# Nanobody design against a bacterial mechanosensitive ion channel family protein

The target is a bacterial protein of the mechanosensitive ion channel family, possibly a single domain of it.

Target sequence: MNPKYGHEVAQAMEDRTEQRDAVIRKAVEETLHPAKIREVRVRESEDHYGDPIYRVDIVLGRDDEKLDTQKAINLWDAVMESLEREGFEVRFPIFTFMTPSEAENEAA

Starting nanobody sequence: DVQLQASGGGSVQAGGSLRLSCVASQNVARFHLLGWYRQVPGSQRERVALIINGIIDYAGSVEGRFTISRDNAKNSIYLQMNNLKPEDSAVYYCRAFRVREYWGQGTQVTVSS

A model of the two together, with the target as the first chain:
């Protein structure tokens, strides 16, 4: 591959990934409303059988943010349906919830 | 490719019981989501019962009456339906998600008053 074309493909893939992550973030925020969400981080990964998944880290808005567990059960379908609707590869999302303090301590 | 074969539907009087079965062509232990949905003509398909990421969830209208289970040795999931009501009449579909979504062909449940 010509290095010039390889760089342009890499940039286009990064833009598509950012759009995918924005779709996931919006689905999470809408599903968990009124809980406040500071950040949603998405990583491509594999489960223990080698099957593709998304690991989705959800940073809550406050350390004492209340999360309705009944709404959280809807996250899987909300995220997968949003990905399908927007034309992205659908993979099973694995969610991890963390407080802002937990997220800052991991970054330190 | 995964195939799901649903069965066990039929006609029953209100207060009766039915057990739905869904046989998968692959080991059901590998699936992240297993569940039952139902649809009445003219309406959207609605969630009845799920096993998802180790959590079991039921629609409020069936909680206490329906039980979802799985048998990994038989590659099957089940829906035990007790104390059936006319409003439970629908086509019931099993669902599974591993790498992608799979649906069974449906099985009709009809509950007479």
């Amino acid at each position: 591959m010509n290095p010039k074309y390889g760089h342009e493909v890499a940039q286009a893939m990064e833009d598509r990934t950012e759009q995918r992550d924005a779709v996931i973030r919006k689905a999470v925020e809408e599903t968990l409303h009124p809980a406040k969400i500071r950040e949603v981080r998405v990583r491509e990964s594999e489960d223990h059988y080698g099957d593709p998944i998304y690991r989705v880290d959800i940073v809550l808005g406050r350390d004492d943010e209340k999360l309705d567990t009944q709404k959280a059960i809807n996250l899987w379908d909300a995220v997968m349906e949003s990905l399908e609707r927007e034309g992205f590869e659908v993979r099973f999302p694995i969610f991890t919830f963390m407080t802002p303090s937990e997220a800052e301590n991991e970054a330190a | 490719d995964v195939q799901l074969q649903a069965s066990g539907g039929g006609s029953v009087q209100a207060g009766g019981s039915l057990r739905l079965s869904c046989v998968a062509s692959q080991n059901v232990a590998r699936f992240h989501l297993l569940g039952w949905y139902r649809q009445v003509p003219g309406s959207q398909r609605e969630r009845v019962a799920l096993i998802i990421n180790g959590i079991i969830d039921y629609a409020g209208s069936v909680e206490g009456r329906f039980t979802i289970s799985r048998d990994n040795a038989k590659n099957s999931i089940y829906l035990q339906m007790n104390n059936l009501k006319p409003e439970d009449s629908a086509v019931y579909y099993c669902r599974a998600f591993r790498v992608r979504e799979y649906w069974g062909q449906g099985t009709q449940v009809t509950v007479s008053s």

All structures and effects on binding described here are computed predictions, not measurements.

## R95S + R98K

Predicted affinity falls sharply with the CDR3 mutations R95S + R98K, so the starting design remains the baseline. Binder R95 forms a salt bridge with D77 on a target helix, whereas the short serine finds no stable partner. K98 preserves the arginine's salt bridge to target D51 and also pairs with target D47. R95S is therefore the likelier cause, although this candidate does not separate the mutations.

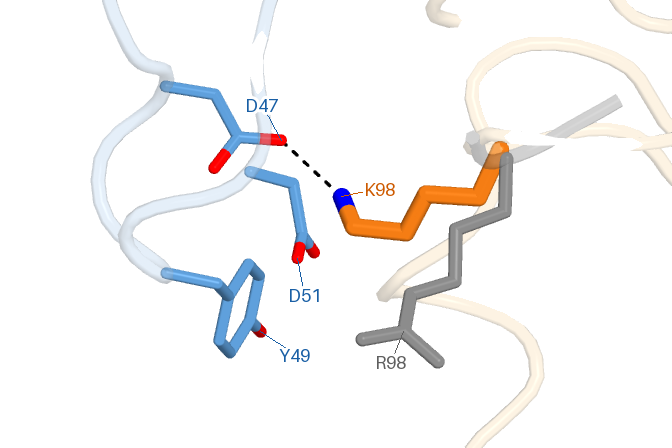
R98K is shown near target D47, Y49 and D51, with the old side chain in gray, the new one in orange and target residues in blue. Each close-up shows one of several predicted models, with close polar atoms joined by dashes; the discussion ignores those that don't recur across predictions.

## I55P

I55P, in CDR2, is predicted to be neutral and is not kept. Proline gives up the isoleucine's contact with target I73, and binder R95 loses its salt bridge to target D77. Meanwhile, binder L33 and L50 settle against target W76, and binder D57 hydrogen-bonds to target Q70. These gains may offset the losses.

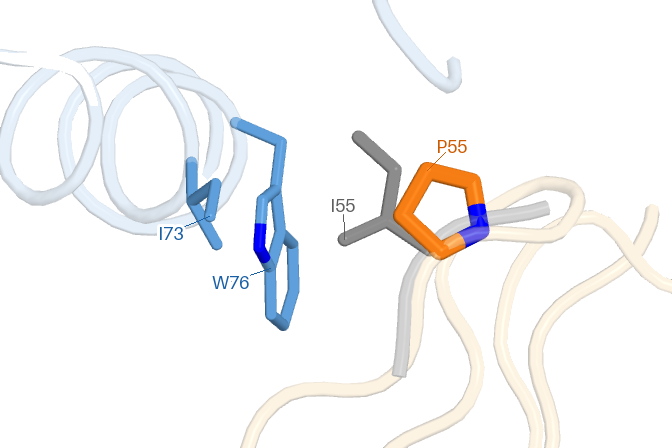
I55P is shown with target I73 and W76.

## L33F

With L33F in CDR1, predicted affinity decreases, and leucine stays. The leucine only grazes target D77, M80 and F92, while phenylalanine rests against F92. An added aromatic contact would ordinarily look favorable, so the contacts do not explain the decline.

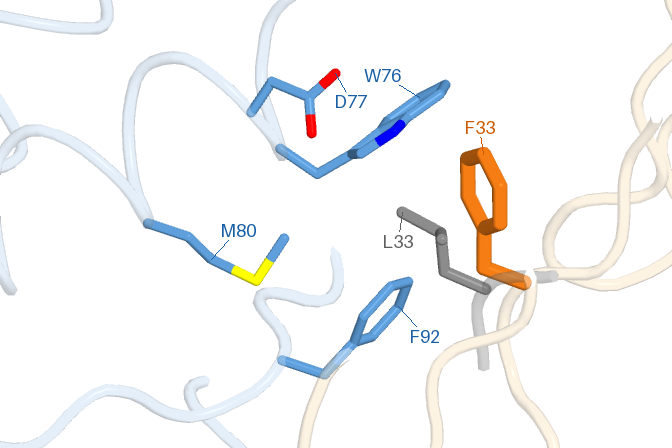
L33F appears with target W76, D77, M80 and F92.

## N53T + F97Y

The modelled interface improves with N53T + F97Y, and both mutations enter the baseline. In CDR2, threonine retains the asparagine's contact with target W76 and also reaches target F92. In CDR3, tyrosine stays against target M80 and F92 but drops the phenylalanine's contacts with target V90 and R91. Threonine's methyl group may suit the aromatic surface, and tyrosine preserves a ring there, but neither mutation can be credited alone.

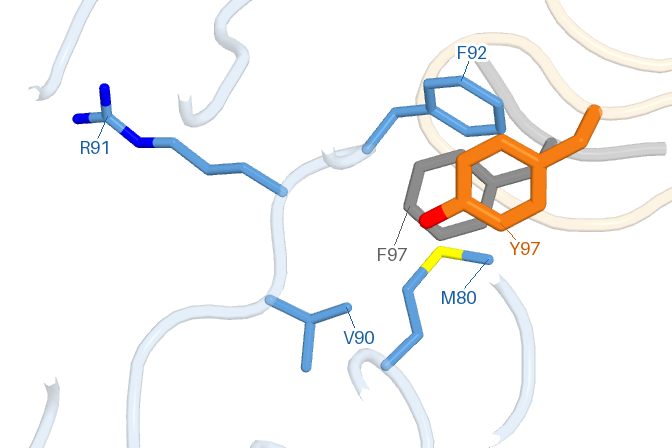
F97Y is shown with target M80, V90, R91 and F92.

## H32I + D57S

H32I + D57S is predicted to weaken binding greatly, and neither mutation is retained. H32, in CDR1, hydrogen-bonds to target D47 and lies against target F92. Isoleucine touches target F92 and I94 but cannot form that bond. In CDR2, serine only brushes target I73, where aspartate makes steady contact. Binder T53 also leaves target W76 and F92. New hydrogen bonds elsewhere apparently fail to compensate, and either mutation could be responsible.

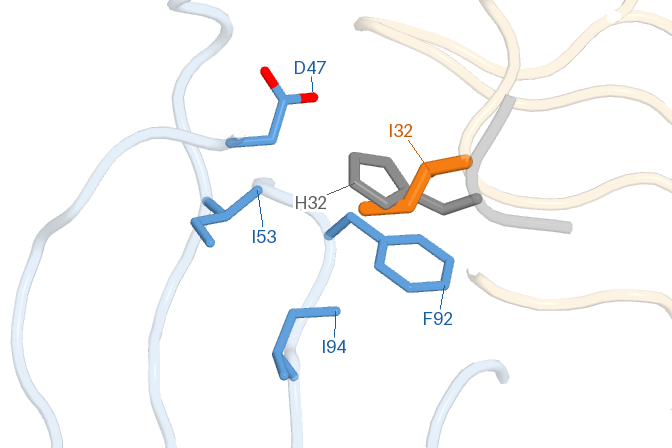
H32I is drawn among target D47, I53, F92 and I94.

## R95P

R95P makes predicted affinity fall steeply and is discarded. The salt bridge to target D77 disappears, with no lasting contact from proline to replace it. Binder I52 also loses target F92, and binder T53 loses target W76. Together with the earlier serine candidate, this suggests that arginine matters here. Since I55P loses the same bridge at no net cost, the arginine may also help shape CDR3.

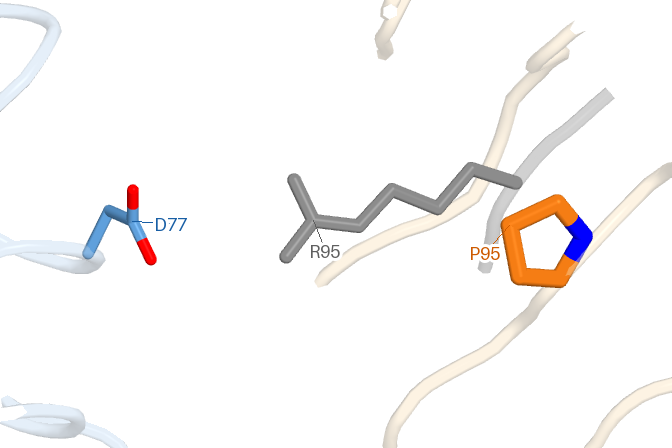
R95P is shown beside target D77.

## Y58N

Predicted affinity is essentially unchanged by Y58N, so the baseline stands. Neither residue at this CDR2 position engages the target consistently. Binder Y37 and R47 gain polar contacts with target D77, while binder T53 leaves target W76 and F92 and binder D57 leaves target I73. The rearrangement appears to be an even trade.

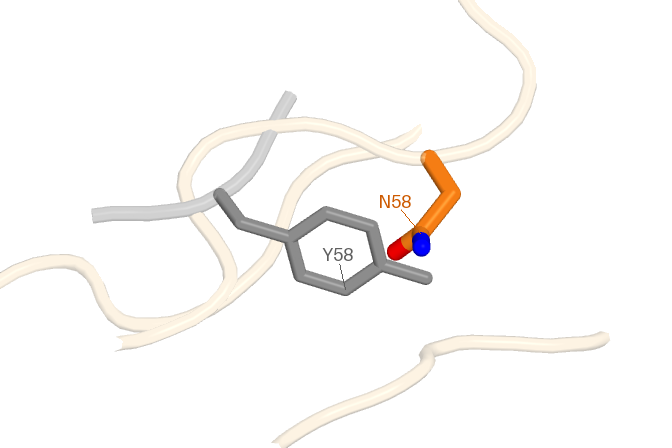
Y58N is shown with the old binder overlaid on the new pose and no target residue near enough to draw.

## T53L

T53L is predicted to be deleterious, and threonine remains. Leucine keeps the contact with target F92 but exchanges target W76 for I94, and binder H32 no longer sits snugly against target D47. Extra hydrophobic bulk alone does not seem to serve this position, perhaps because it disturbs the surrounding fit.

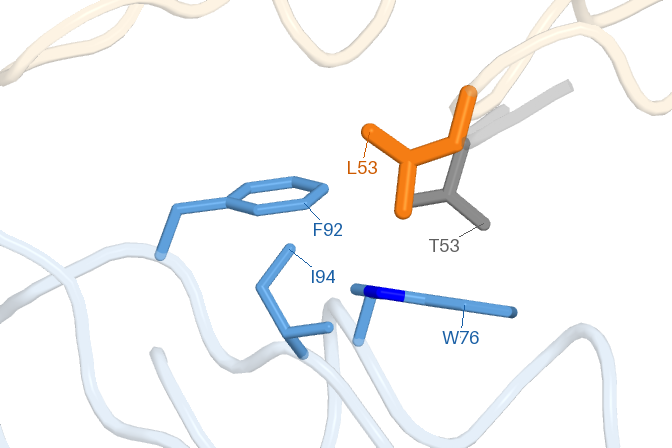
T53L appears with target W76, F92 and I94.

## Y97K

The modelled interface deteriorates severely with Y97K, which is dropped. Lysine still touches target M80 and gains a salt bridge to target D77, but it loses the tyrosine's contact with target F92. Binder I52, T53 and V99 also part from target F92, W76 and D51, respectively. Both phenylalanine and tyrosine engage F92 from this position, suggesting that a ring provides support that a new charge pair cannot replace.

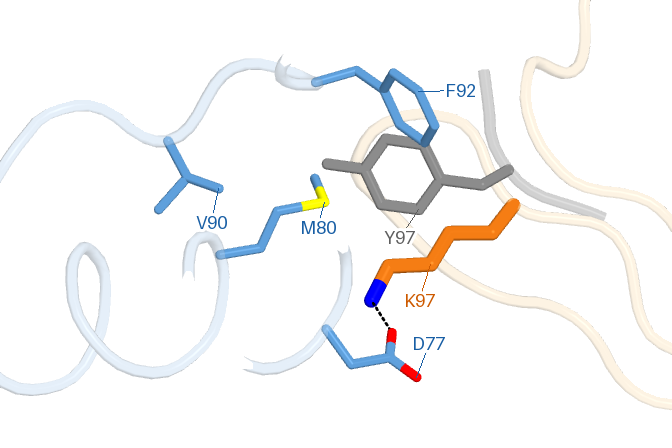
Y97K is shown with target D77, M80, V90 and F92.

## Y58D

Y58D leaves predicted affinity about where it is and is not adopted. Like tyrosine, aspartate has no persistent target partner. Binder T53 and D57 lose the same contacts as with Y58N, while binder Y37 and R47 again engage target D77 and binder I56 meets target W76. Position 58 seems tolerant, though neither replacement offers an advantage.

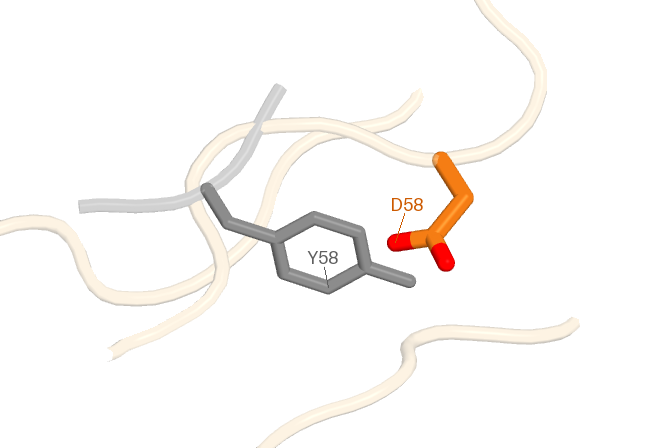
Y58D is shown with the old binder superimposed on the new pose, without any target residue in drawing range.

## I52R

Predicted affinity decreases drastically with I52R, and the baseline is unchanged. The CDR2 isoleucine nestles against target W76 and F92. With arginine, the complex cannot be placed reliably, so no new contacts can be described. A long, charged side chain plausibly suits this aromatic patch poorly.

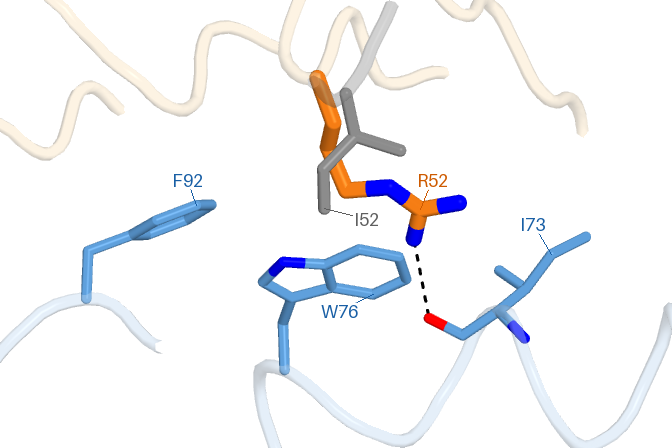
I52R is drawn with target I73, W76 and F92.

## V99F

In CDR3, V99F is predicted to weaken binding, so valine is kept. Valine lies against target D51, and phenylalanine maintains that contact while extending to target P52. The contacts leave the loss unexplained.

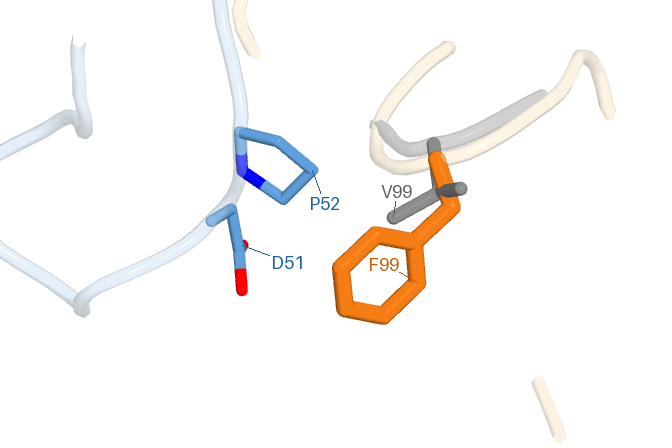
V99F appears beside target D51 and P52.

## I52V

Predicted affinity rises with I52V, which joins N53T + F97Y in the baseline. Valine touches target W76 and F92 just as isoleucine does, so no new partner accounts for the gain. One reading, consistent with I52R, is that this site favors a compact nonpolar group and accommodates the smaller valine more easily.

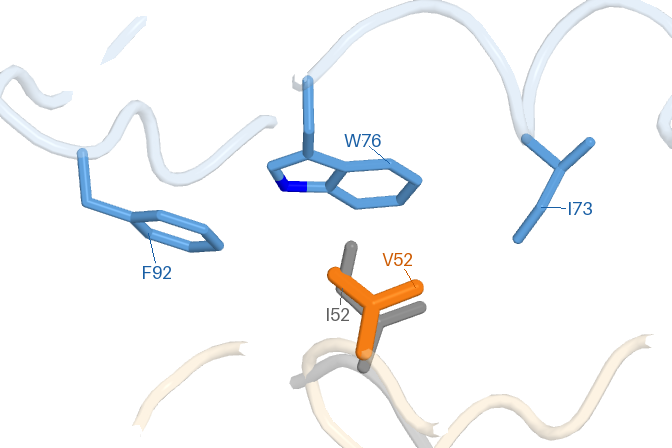
I52V is shown with target I73, W76 and F92.

## T53Q

T53Q is predicted to strengthen binding and is carried forward. Threonine offers only nonpolar contact with target W76 and F92. Glutamine gives up F92, lies along target W76, I94 and F95, and hydrogen-bonds to W76 and the backbone of F95. Its length and terminal amide probably let it link the target's helix and strand in a way that the shorter asparagine and threonine, or the nonpolar leucine, do not.

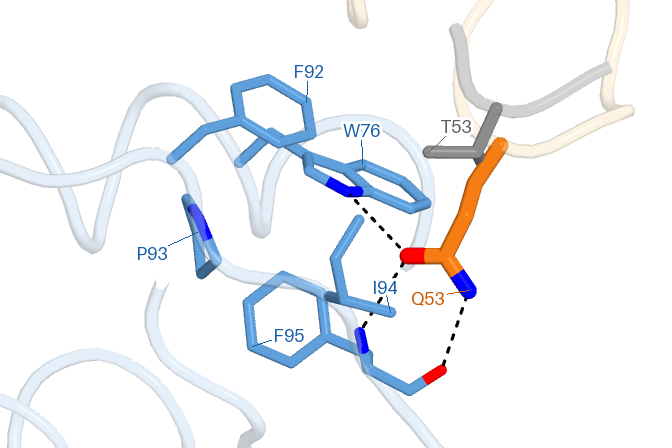
T53Q is drawn among target W76, F92, P93, I94 and F95.

## Q53Y

With Q53Y, predicted affinity falls a long way, and glutamine stays in the baseline. Tyrosine touches target F92 and I94 but forfeits the hydrogen bonds and close fit with target W76 and F95. Binder V52 also loses target F92. Leucine has the same partners as tyrosine at this position, which suggests that bulky hydrophobic side chains settle away from W76.

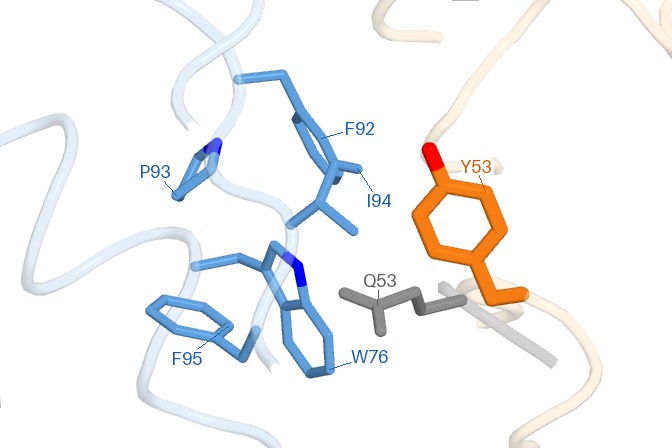
Q53Y is shown with target W76, F92, P93, I94 and F95.

## L33V

L33V is predicted to be strongly deleterious and is rejected. In the current baseline, binder L33 rests against target F92. Valine touches both F92 and target W76, and binder Q53 gains contact with F92. However, binder R47 loses its hydrogen bond to target N74, and binder L50 and V52 separate from target I73 and F92, respectively. With phenylalanine also disfavored, leucine's size and shape may be what keeps the neighboring contacts aligned.

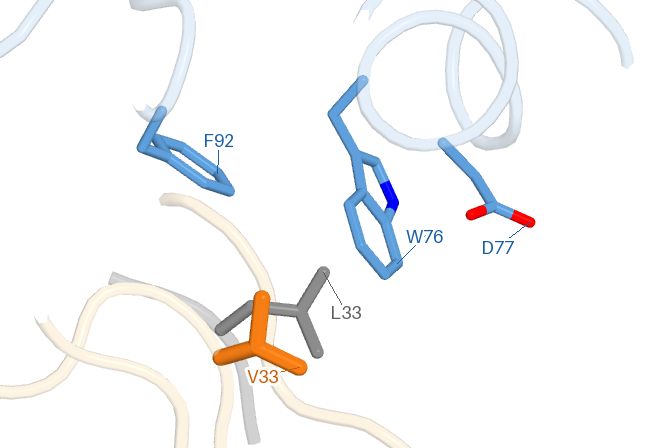
L33V appears with target W76, D77 and F92.

## The design with I52V + N53Q + F97Y

The best design overall carries I52V + N53Q + F97Y, with position 53 reaching glutamine by way of threonine. Its predicted affinity is far higher than that of the starting nanobody, and its interface is modelled with confidence.

Final sequence: DVQLQASGGGSVQAGGSLRLSCVASQNVARFHLLGWYRQVPGSQRERVALIVQGIIDYAGSVEGRFTISRDNAKNSIYLQMNNLKPEDSAVYYCRAYRVREYWGQGTQVTVSS

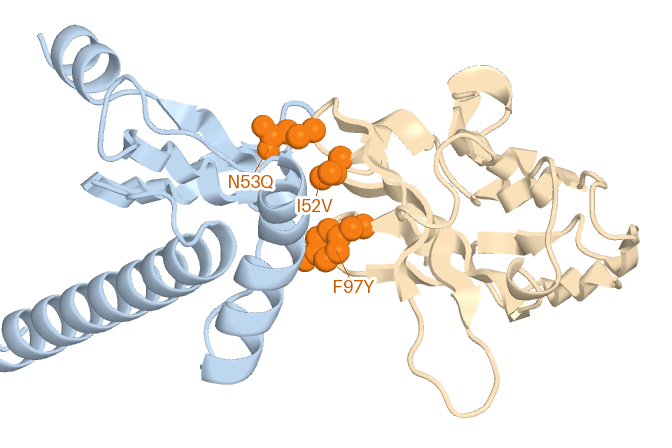
The whole final complex shows the target in pale blue and the binder in pale orange, with the side chains of I52V + N53Q + F97Y as orange spheres.

## What the target wants from a binder

The predictions favor a closely fitted core around target W76, M80 and F92. On the binder, that means a small nonpolar valine at 52, leucine at 33 and an aromatic ring at 97, although tyrosine's advantage over phenylalanine is not isolated. At binder position 53, they favor glutamine, whose amide hydrogen-bonds to target W76 and the backbone of target F95.

Polar contacts surround this core. Binder R95 pairs with target D77, and binder H32 hydrogen-bonds to target D47. Both appear worth preserving, though the evidence for H32 comes from a double mutation. Binder R30 and R98 supply positive charge to target D51, framework R47 bonds to target N74, and binder L50 and D57 cover target I73, but none of these is tested alone.

The predictions argue against arginine at binder position 52, lysine at 97, proline at 95, leucine or tyrosine at 53, phenylalanine at 99, and either enlarging or shrinking L33. Binder positions 55 and 58 tolerate the replacements tried without benefit. Across these candidates, an added contact is a poor guide to predicted affinity, especially when neighboring residues lose their own.